Student: The target is the sulfur carrier protein ThiS from Shewanella.

Target sequence: MIQITINQQLENINTNVVLTELLDNKGISHNSVALVVNQRIIPRSQWHEYVCQPNDNIEFFSAVAGG

Starting antibody Fv, with heavy (HC) and light (LC) chains each numbered sequentially: VH: EVQLVESGGGLVQPGGSLRLSCAASGFTISDIFMHWVRKAPGKGLEWVARIIPALDATRYADSVKGRFTISADTSKNTAYLQMNSLRAEDTAVYYCSRGKDKSQPALAYWGQGTLVTVSS VL: DIQMTQSPSSLSASVGDRVTITCRASQDISDWLAWYQEKPGKAPKLLIYSADTLQSGVPSRFSGSRSGTDFTLTISSLQPEDFATYYCQQDKSYAYTFGQGTKVEIK

Backbone model:
Amino acid sequence: MIQITINQQLENINTNVVLTELLDNKGISHNSVALVVNQRIIPRSQWHEYVCQPNDNIEFFSAVAGG
Amino acid sequence: EVQLVESGGGLVQPGGSLRLSCAASGFTISDIFMHWVRKAPGKGLEWVARIIPALDATRYADSVKGRFTISADTSKNTAYLQMNSLRAEDTAVYYCSRGKDKSQPALAYWGQGTLVTVSS
Amino acid sequence: DIQMTQSPSSLSASVGDRVTITCRASQDISDWLAWYQEKPGKAPKLLIYSADTLQSGVPSRFSGSRSGTDFTLTISSLQPEDFATYYCQQDKSYAYTFGQGTKVEIK
Repeated sequence: MIQITINQQLENINTNVVLTELLDNKGISHNSVALVVNQRIIPRSQWHEYVCQPNDNIEFFSAVAGG
Repeated sequence: EVQLVESGGGLVQPGGSLRLSCAASGFTISDIFMHWVRKAPGKGLEWVARIIPALDATRYADSVKGRFTISADTSKNTAYLQMNSLRAEDTAVYYCSRGKDKSQPALAYWGQGTLVTVSS
Repeated sequence: DIQMTQSPSSLSASVGDRVTITCRASQDISDWLAWYQEKPGKAPKLLIYSADTLQSGVPSRFSGSRSGTDFTLTISSLQPEDFATYYCQQDKSYAYTFGQGTKVEIK
């Protein structure tokens, strides 16, 4: 288990979870959001390969707002 | 050449309002981090607010939350800081700043700043 | 929020001196720390990002390093144009916290 922050809420998740799996576990459609990890925009094409790290700060936003 | 030009600073009474503008050129502000950072007299740098215009993704320092609003107009390539309920401690030079790129948020580009004075 | 404790608050040095400024994060921030130089009446200037990567156009006498949550800015041989105030900043979380600043003055 590692600890991360998602939208300013602390969460414990398994090790080796990639961003696509994180969204799937939360029931969030990949086309409905954009991801910012540690104040860095992560392109959707990289979500399947980015492994969540301890203390990652993850924010997701509605893509309906333009992107 | 990336350029940021702040405007809208001035003298305002406590409780008043002021709107700062940051006109950007040499890049499009849509999917980049835009920031306001301030420096009060005799104090250090303080981050104020950030927006990612394409996402309308805003964050604020606790000291200004509920009083300041950061926004952007991508058609004008301009970011704004609406400052309401101003207090004496908001007196500072306000800088507009941009992160280096999407993957490097360090503040590589700065305007020359605009002075806001909140005084009776 | 992540606190950044910078030291010393000021120092006096002569041209040619080696200058070391430290910044401590209150929690792990990985390498996500930047260093800035500020001169009176001028906007801050980015010196170092990602703890140890020199920004383009910055002289090689500036360097950065990390040990855990302790970060160091080093000026290997101080030049007249280096008398300024220096700030660290974490850019891991949205608070983007700056250190308190270190004023480097002529001795």

Tutor: All structures and binding effects here come from computation, not measurement.

Student: Would HC F33E, L55F and R59I with LC Y94F make a stronger or weaker candidate?

Tutor: Weaker, the prediction says. In the parent sequence, HC Phe33 packs against target Gln39 and Ile41, HC Leu55 against Ala34, and LC Tyr94 against Gln8. HC Arg59 forms a salt bridge with target Glu59, which isoleucine cannot do. The variant has no reliable pose, so the cause stays uncertain.

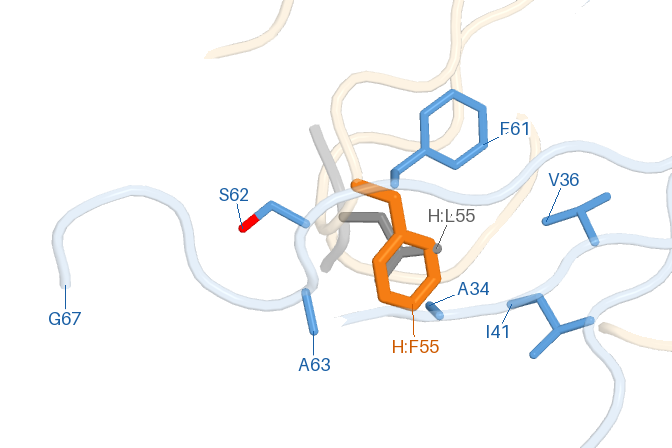
HC L55F near target Ala34, Ile41 and Phe61, with the old side chain gray, the new orange and target residues blue. The close-ups each come from a single predicted structure, whose polar contacts are dashed; the discussion ignores those that don't recur across predictions.

Student: What's the effect of HC R50K with LC S93R and Y94R?

Tutor: Negative, as modelled, with no dependable pose. HC Arg50 normally hydrogen-bonds to target Gln39 and pairs with Glu59. Lysine keeps the charge but may lack the reach, and the added LC arginines could crowd the same area.

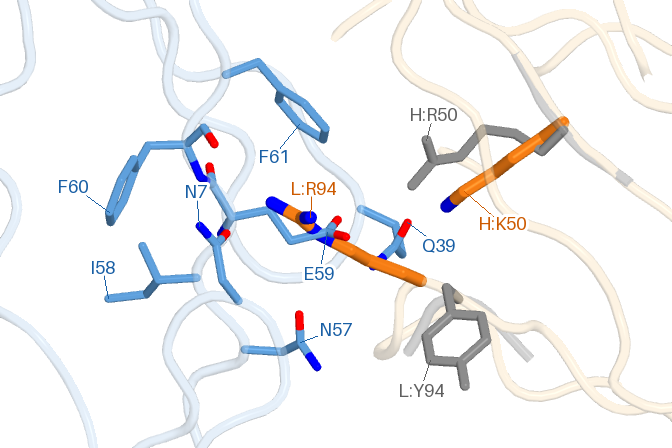
LC Y94R and HC R50K overlaid on the parent's pose, near target Gln39, Asn57 and Glu59.

Student: How would you categorise HC D31N and F33R with LC D91R and Y94L?

Tutor: Affinity-reducing, by prediction. LC Asp91 has a salt bridge to target Arg40, so arginine there might repel it. HC F33R also puts charge beside hydrophobic target Ile41. Without a trustworthy pose, both are inferences.

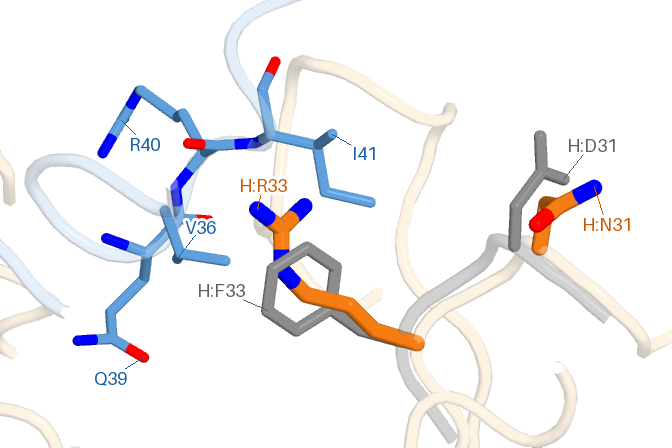
HC F33R and D31N overlaid on the parent's pose, near target Val36, Gln39 and Ile41.

Student: What's your verdict on HC F33D, R59F, S103G and P105L?

Tutor: Unfavourable; predicted binding goes down, and the pose is unresolved. These replace the ring against target Ile41, the arginine paired with Glu59, and the CDR-H3 proline resting on Gln39 and Arg40. Any of those losses could matter.

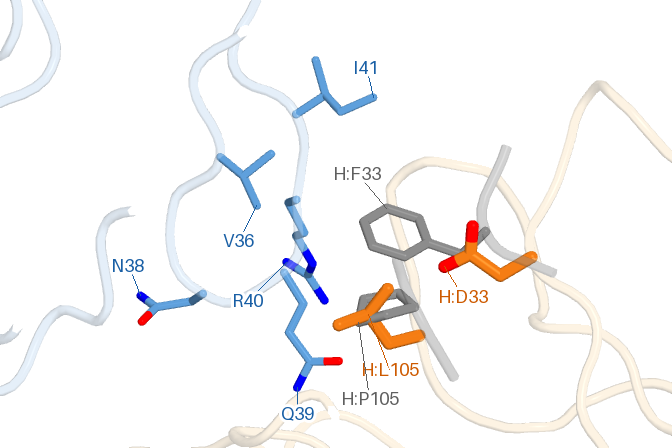
HC F33D and P105L beside target Gln39, Arg40 and Ile41.

Student: Is LC Y94I alone stronger or weaker?

Tutor: Neither; it looks equivalent in the model. Tyrosine leans on target Gln8, whereas isoleucine packs on Gln39, and LC Tyr96 loses its hydrogen bond to Gln39. This CDR-L3 position apparently doesn't require a ring. The parent sequence stays.

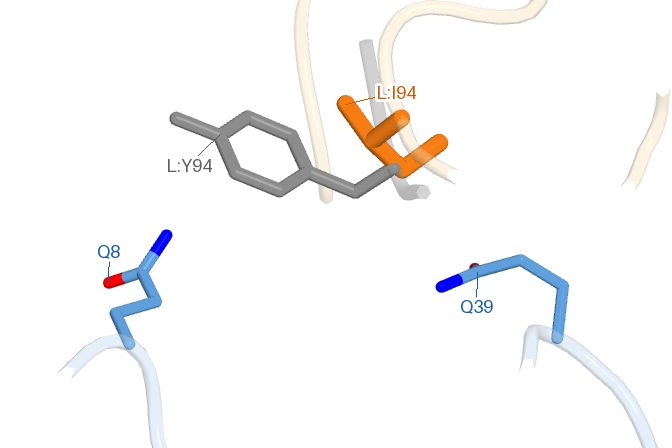
LC Y94I with target Gln8 and Gln39.

Student: What about HC L55F and P105R with LC S93A and Y94N?

Tutor: The predicted effect is negative, and no convincing pose emerges. HC Pro105 lies against target Arg40, so arginine there could bring like charges together while loosening the loop. The other mutations may contribute too.

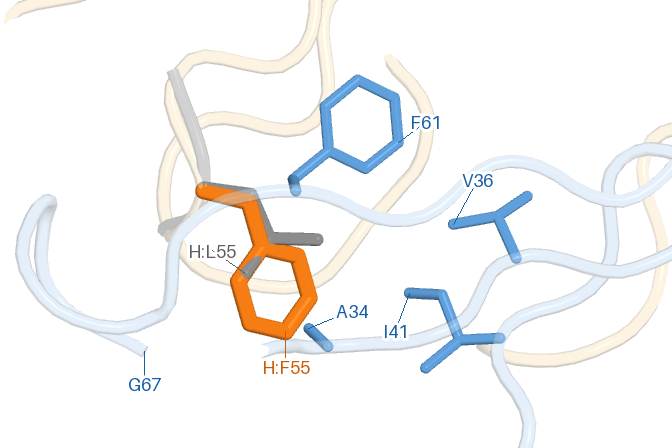
HC L55F overlaid on the parent's pose, near target Ala34, Val36 and Phe61.

Student: Where do HC K102S and S103E with LC K92Y fall?

Tutor: Affinity-neutral, as computed. HC Glu103 gains a salt bridge to target Arg40, and LC Tyr92 hydrogen-bonds to Thr5, Gln39 and Asn57. But HC Lys102's packing and backbone bond with target Ile41 disappear, as do several other contacts with Arg40. Gains and losses seem to cancel, and nothing is kept.

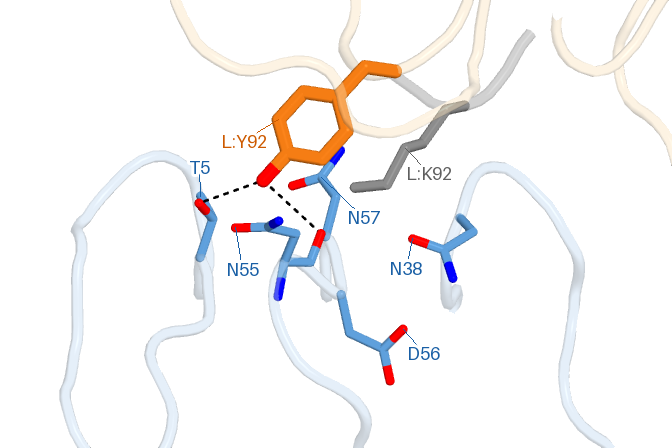
LC K92Y among target Thr5, Asn38, Asn55 and Asn57.

Student: And the verdict on HC A54N, R59N and K102W with LC S93Q?

Tutor: Unfavourable; expected binding falls. HC Arg59's salt bridge is again given up. HC Ala54 and Lys102 bond backbone to backbone with target Gly67 and Ile41, and bulkier replacements might disturb that close approach, though the pose is too uncertain to tell.

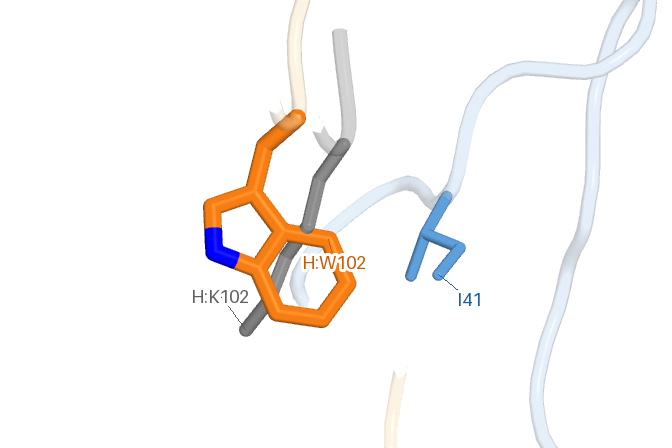
HC K102W overlaid on the parent's pose, beside target Ile41.

Student: Would HC S103L with LC S30H be stronger or weaker?

Tutor: Stronger, the model suggests. HC Ser103 only grazes target Arg40, while leucine also brushes Ile41, Ile42, Pro43 and Gln46, a partly hydrophobic stretch that should suit it. LC His30 just reaches target Pro54, where serine had no stable contact. These light touches, with HC Pro105 leaving Gln39, only partly explain the gain. Both mutations enter the parent sequence.

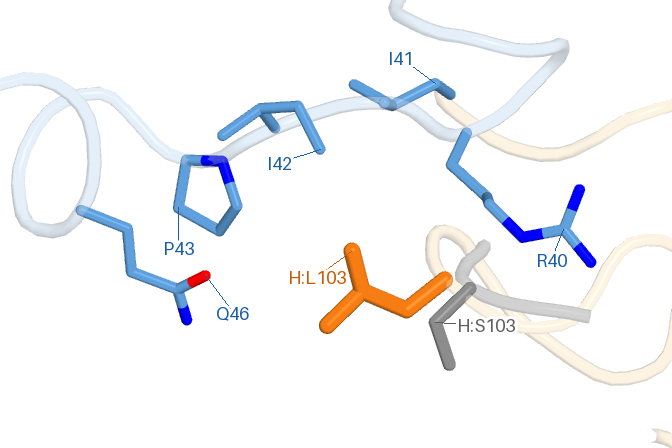
HC S103L alongside target Arg40, Ile41, Ile42, Pro43 and Gln46.

Student: What's the effect of LC W32N?

Tutor: Positive, by prediction, and it is carried forward. The CDR-L1 tryptophan packs on target Asn38 and Arg40; asparagine instead hydrogen-bonds to Arg40 and the Asn38 backbone. LC Asp28 and His30 also gain bonds to target Asn55 and the Pro54 backbone, so a smaller polar residue may let the loop settle closer. The improvement comes despite LC Asp91 losing its salt bridge to Arg40.

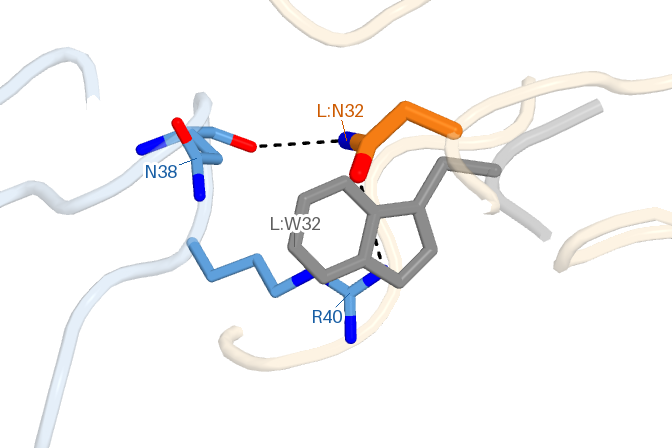
LC W32N with target Asn38 and Arg40.

Student: How do you categorise HC K102L and L103D with LC K92Y?

Tutor: Strongly affinity-reducing in the prediction, with no credible pose. Aspartate puts charge where leucine brushed target Ile42 and Pro43, and the lysines contacting target Ile41 and Asn55 are replaced. Yet a similar set, with HC Glu103 and LC Tyr92, was neutral in an earlier parent, so the exact side chains or their surroundings probably matter.

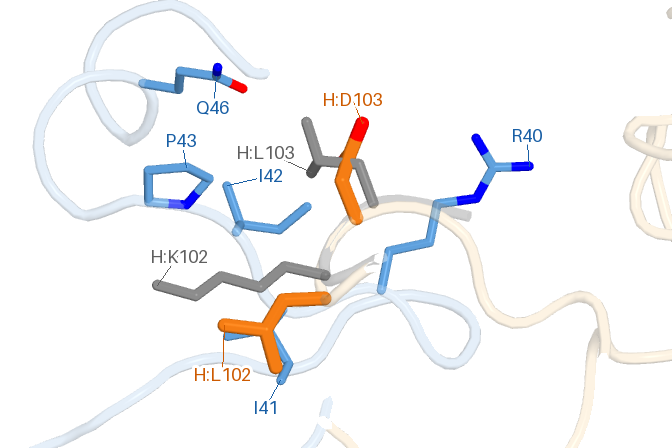
HC L103D and K102L overlaid on the parent's pose, near target Arg40, Ile41, Ile42 and Pro43.

Student: What verdict do HC D31S and R59M with LC Y94F get?

Tutor: Very unfavourable; modelled binding drops sharply and the pose becomes unreliable. HC Asp31 and LC Tyr94 only skim the target in this parent, which makes HC Arg59 the main suspect: methionine has length but no charge for target Glu59.

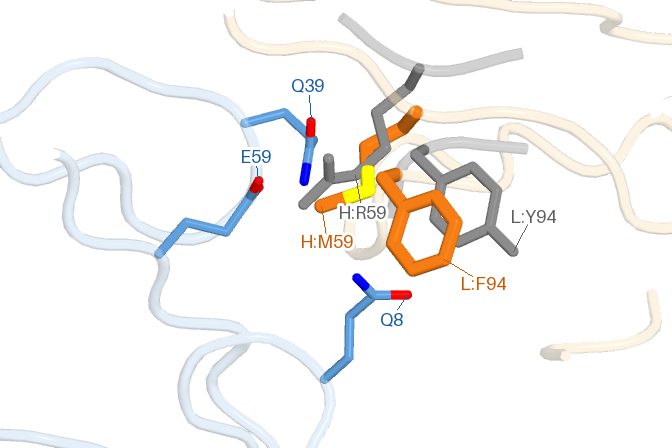
HC R59M and LC Y94F near target Gln8, Gln39 and Glu59.

Student: Do HC D31V, L55Y and A57M with LC N32Q give a stronger or weaker candidate?

Tutor: Stronger, as predicted, and this becomes the parent sequence. HC Val31 packs on target Ile41, which aspartate hardly reached. In CDR-H2, Tyr55 adds target Ala63 to leucine's contacts with Ala34 and Phe61, and Met57 extends beyond Phe61 to Val36 and Glu59. LC Gln32 keeps the bond to the target Asn38 backbone but only packs on Arg40. Fuller coverage of hydrophobic surface is a plausible reason, though the credit is shared.

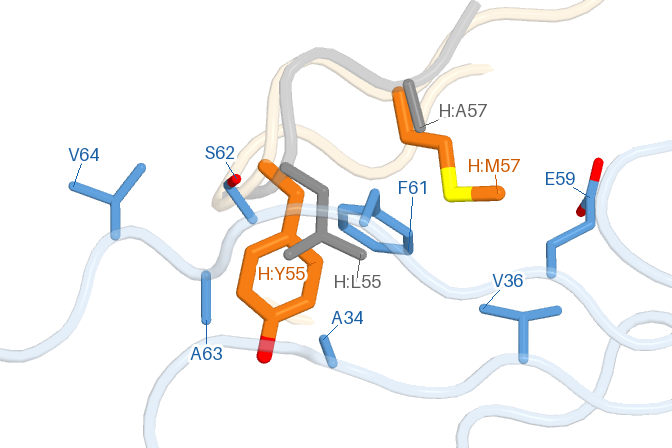
HC L55Y and A57M against target Ala34, Val36, Glu59, Phe61 and Ala63.

Student: What do HC F33S, Y55F and L103F with LC Y96V do?

Tutor: The computed effect is strongly negative. Both new phenylalanines still pack on the target, but HC Ser33 and LC Val96 lose steady contact. That strips packing from target Gln39 and Ile41 and removes LC Tyr96's hydrogen bond to Gln39. HC Val31 and LC Asp28 and His30 lose contacts too. Shrinking the side chains around Gln39 probably hollows out the interface.

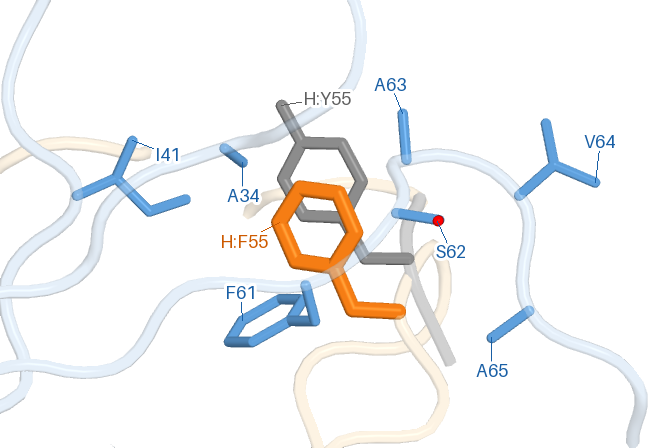
HC Y55F near target Ala34, Ile41, Phe61 and Ala63.

Student: Which category fits HC F33M and M57N with LC K92H?

Tutor: Affinity-enhancing, according to the model, so these are kept. Flexible HC Met33 retains target Gln39 and Ile41 and reaches Val36, which HC position 57 gives up as asparagine, retaining only Phe61. LC His92 preserves lysine's bond to the target Asn55 backbone and adds one to Asn38. These gains appear to outweigh losing HC Arg50's bond to Gln39 and Lys102's packing on Ile41.

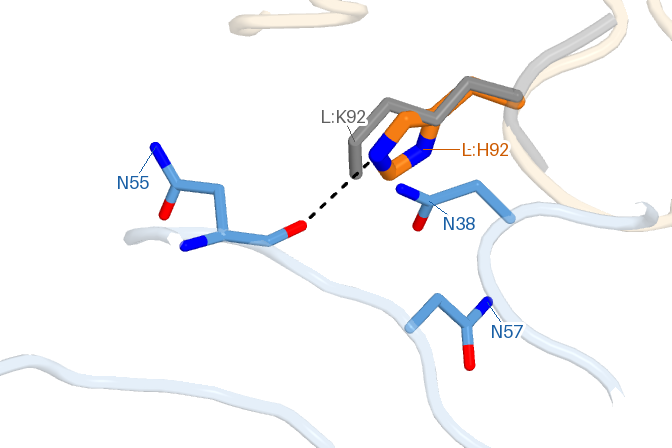
LC K92H with target Asn38, Asn55 and Asn57.

Student: Which design is best overall?

Tutor: That one, which is predicted to bind far better than the start and has a confidently modelled interface. It carries HC D31V, F33M, L55Y, A57N and S103L, plus LC S30H, W32Q and K92H.

Its sequence: VH: EVQLVESGGGLVQPGGSLRLSCAASGFTISVIMMHWVRKAPGKGLEWVARIIPAYDNTRYADSVKGRFTISADTSKNTAYLQMNSLRAEDTAVYYCSRGKDKLQPALAYWGQGTLVTVSS VL: DIQMTQSPSSLSASVGDRVTITCRASQDIHDQLAWYQEKPGKAPKLLIYSADTLQSGVPSRFSGSRSGTDFTLTISSLQPEDFATYYCQQDHSYAYTFGQGTKVEIK

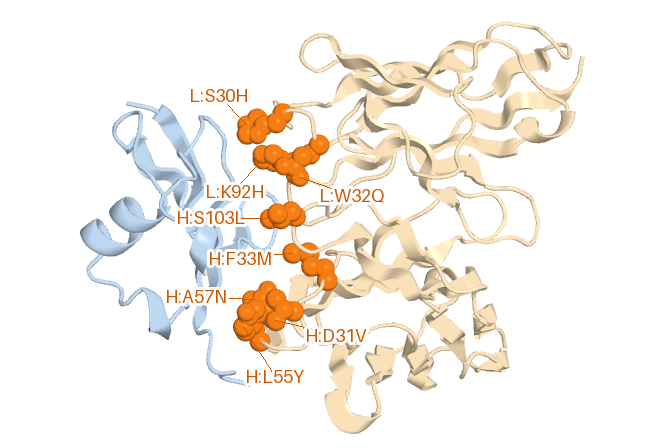
The final complex, with the target pale blue, the binder pale orange and side chains differing from the start as orange spheres.

Student: So what does ThiS want from a binder?

Tutor: The predictions favour hydrophobic side chains at HC 31, 33 and 103, covering target Val36, Ile41 and Ile42, and tyrosine at HC 55 over Ala34, Phe61 and Ala63. HC Arg50 and Arg59 pair with target Glu59, HC Lys102 bonds to the Ile41 backbone, and LC Tyr96 holds Gln39. The target loops around Asn38 and Asn55 suit hydrogen-bonding residues at LC 28, 30, 32 and 92.

The predictions argue against charged or tiny residues at HC 33, replacing either of those arginines, or shrinking LC Tyr96, although each was only tried alongside other mutations. A salt bridge to target Arg40 appears dispensable.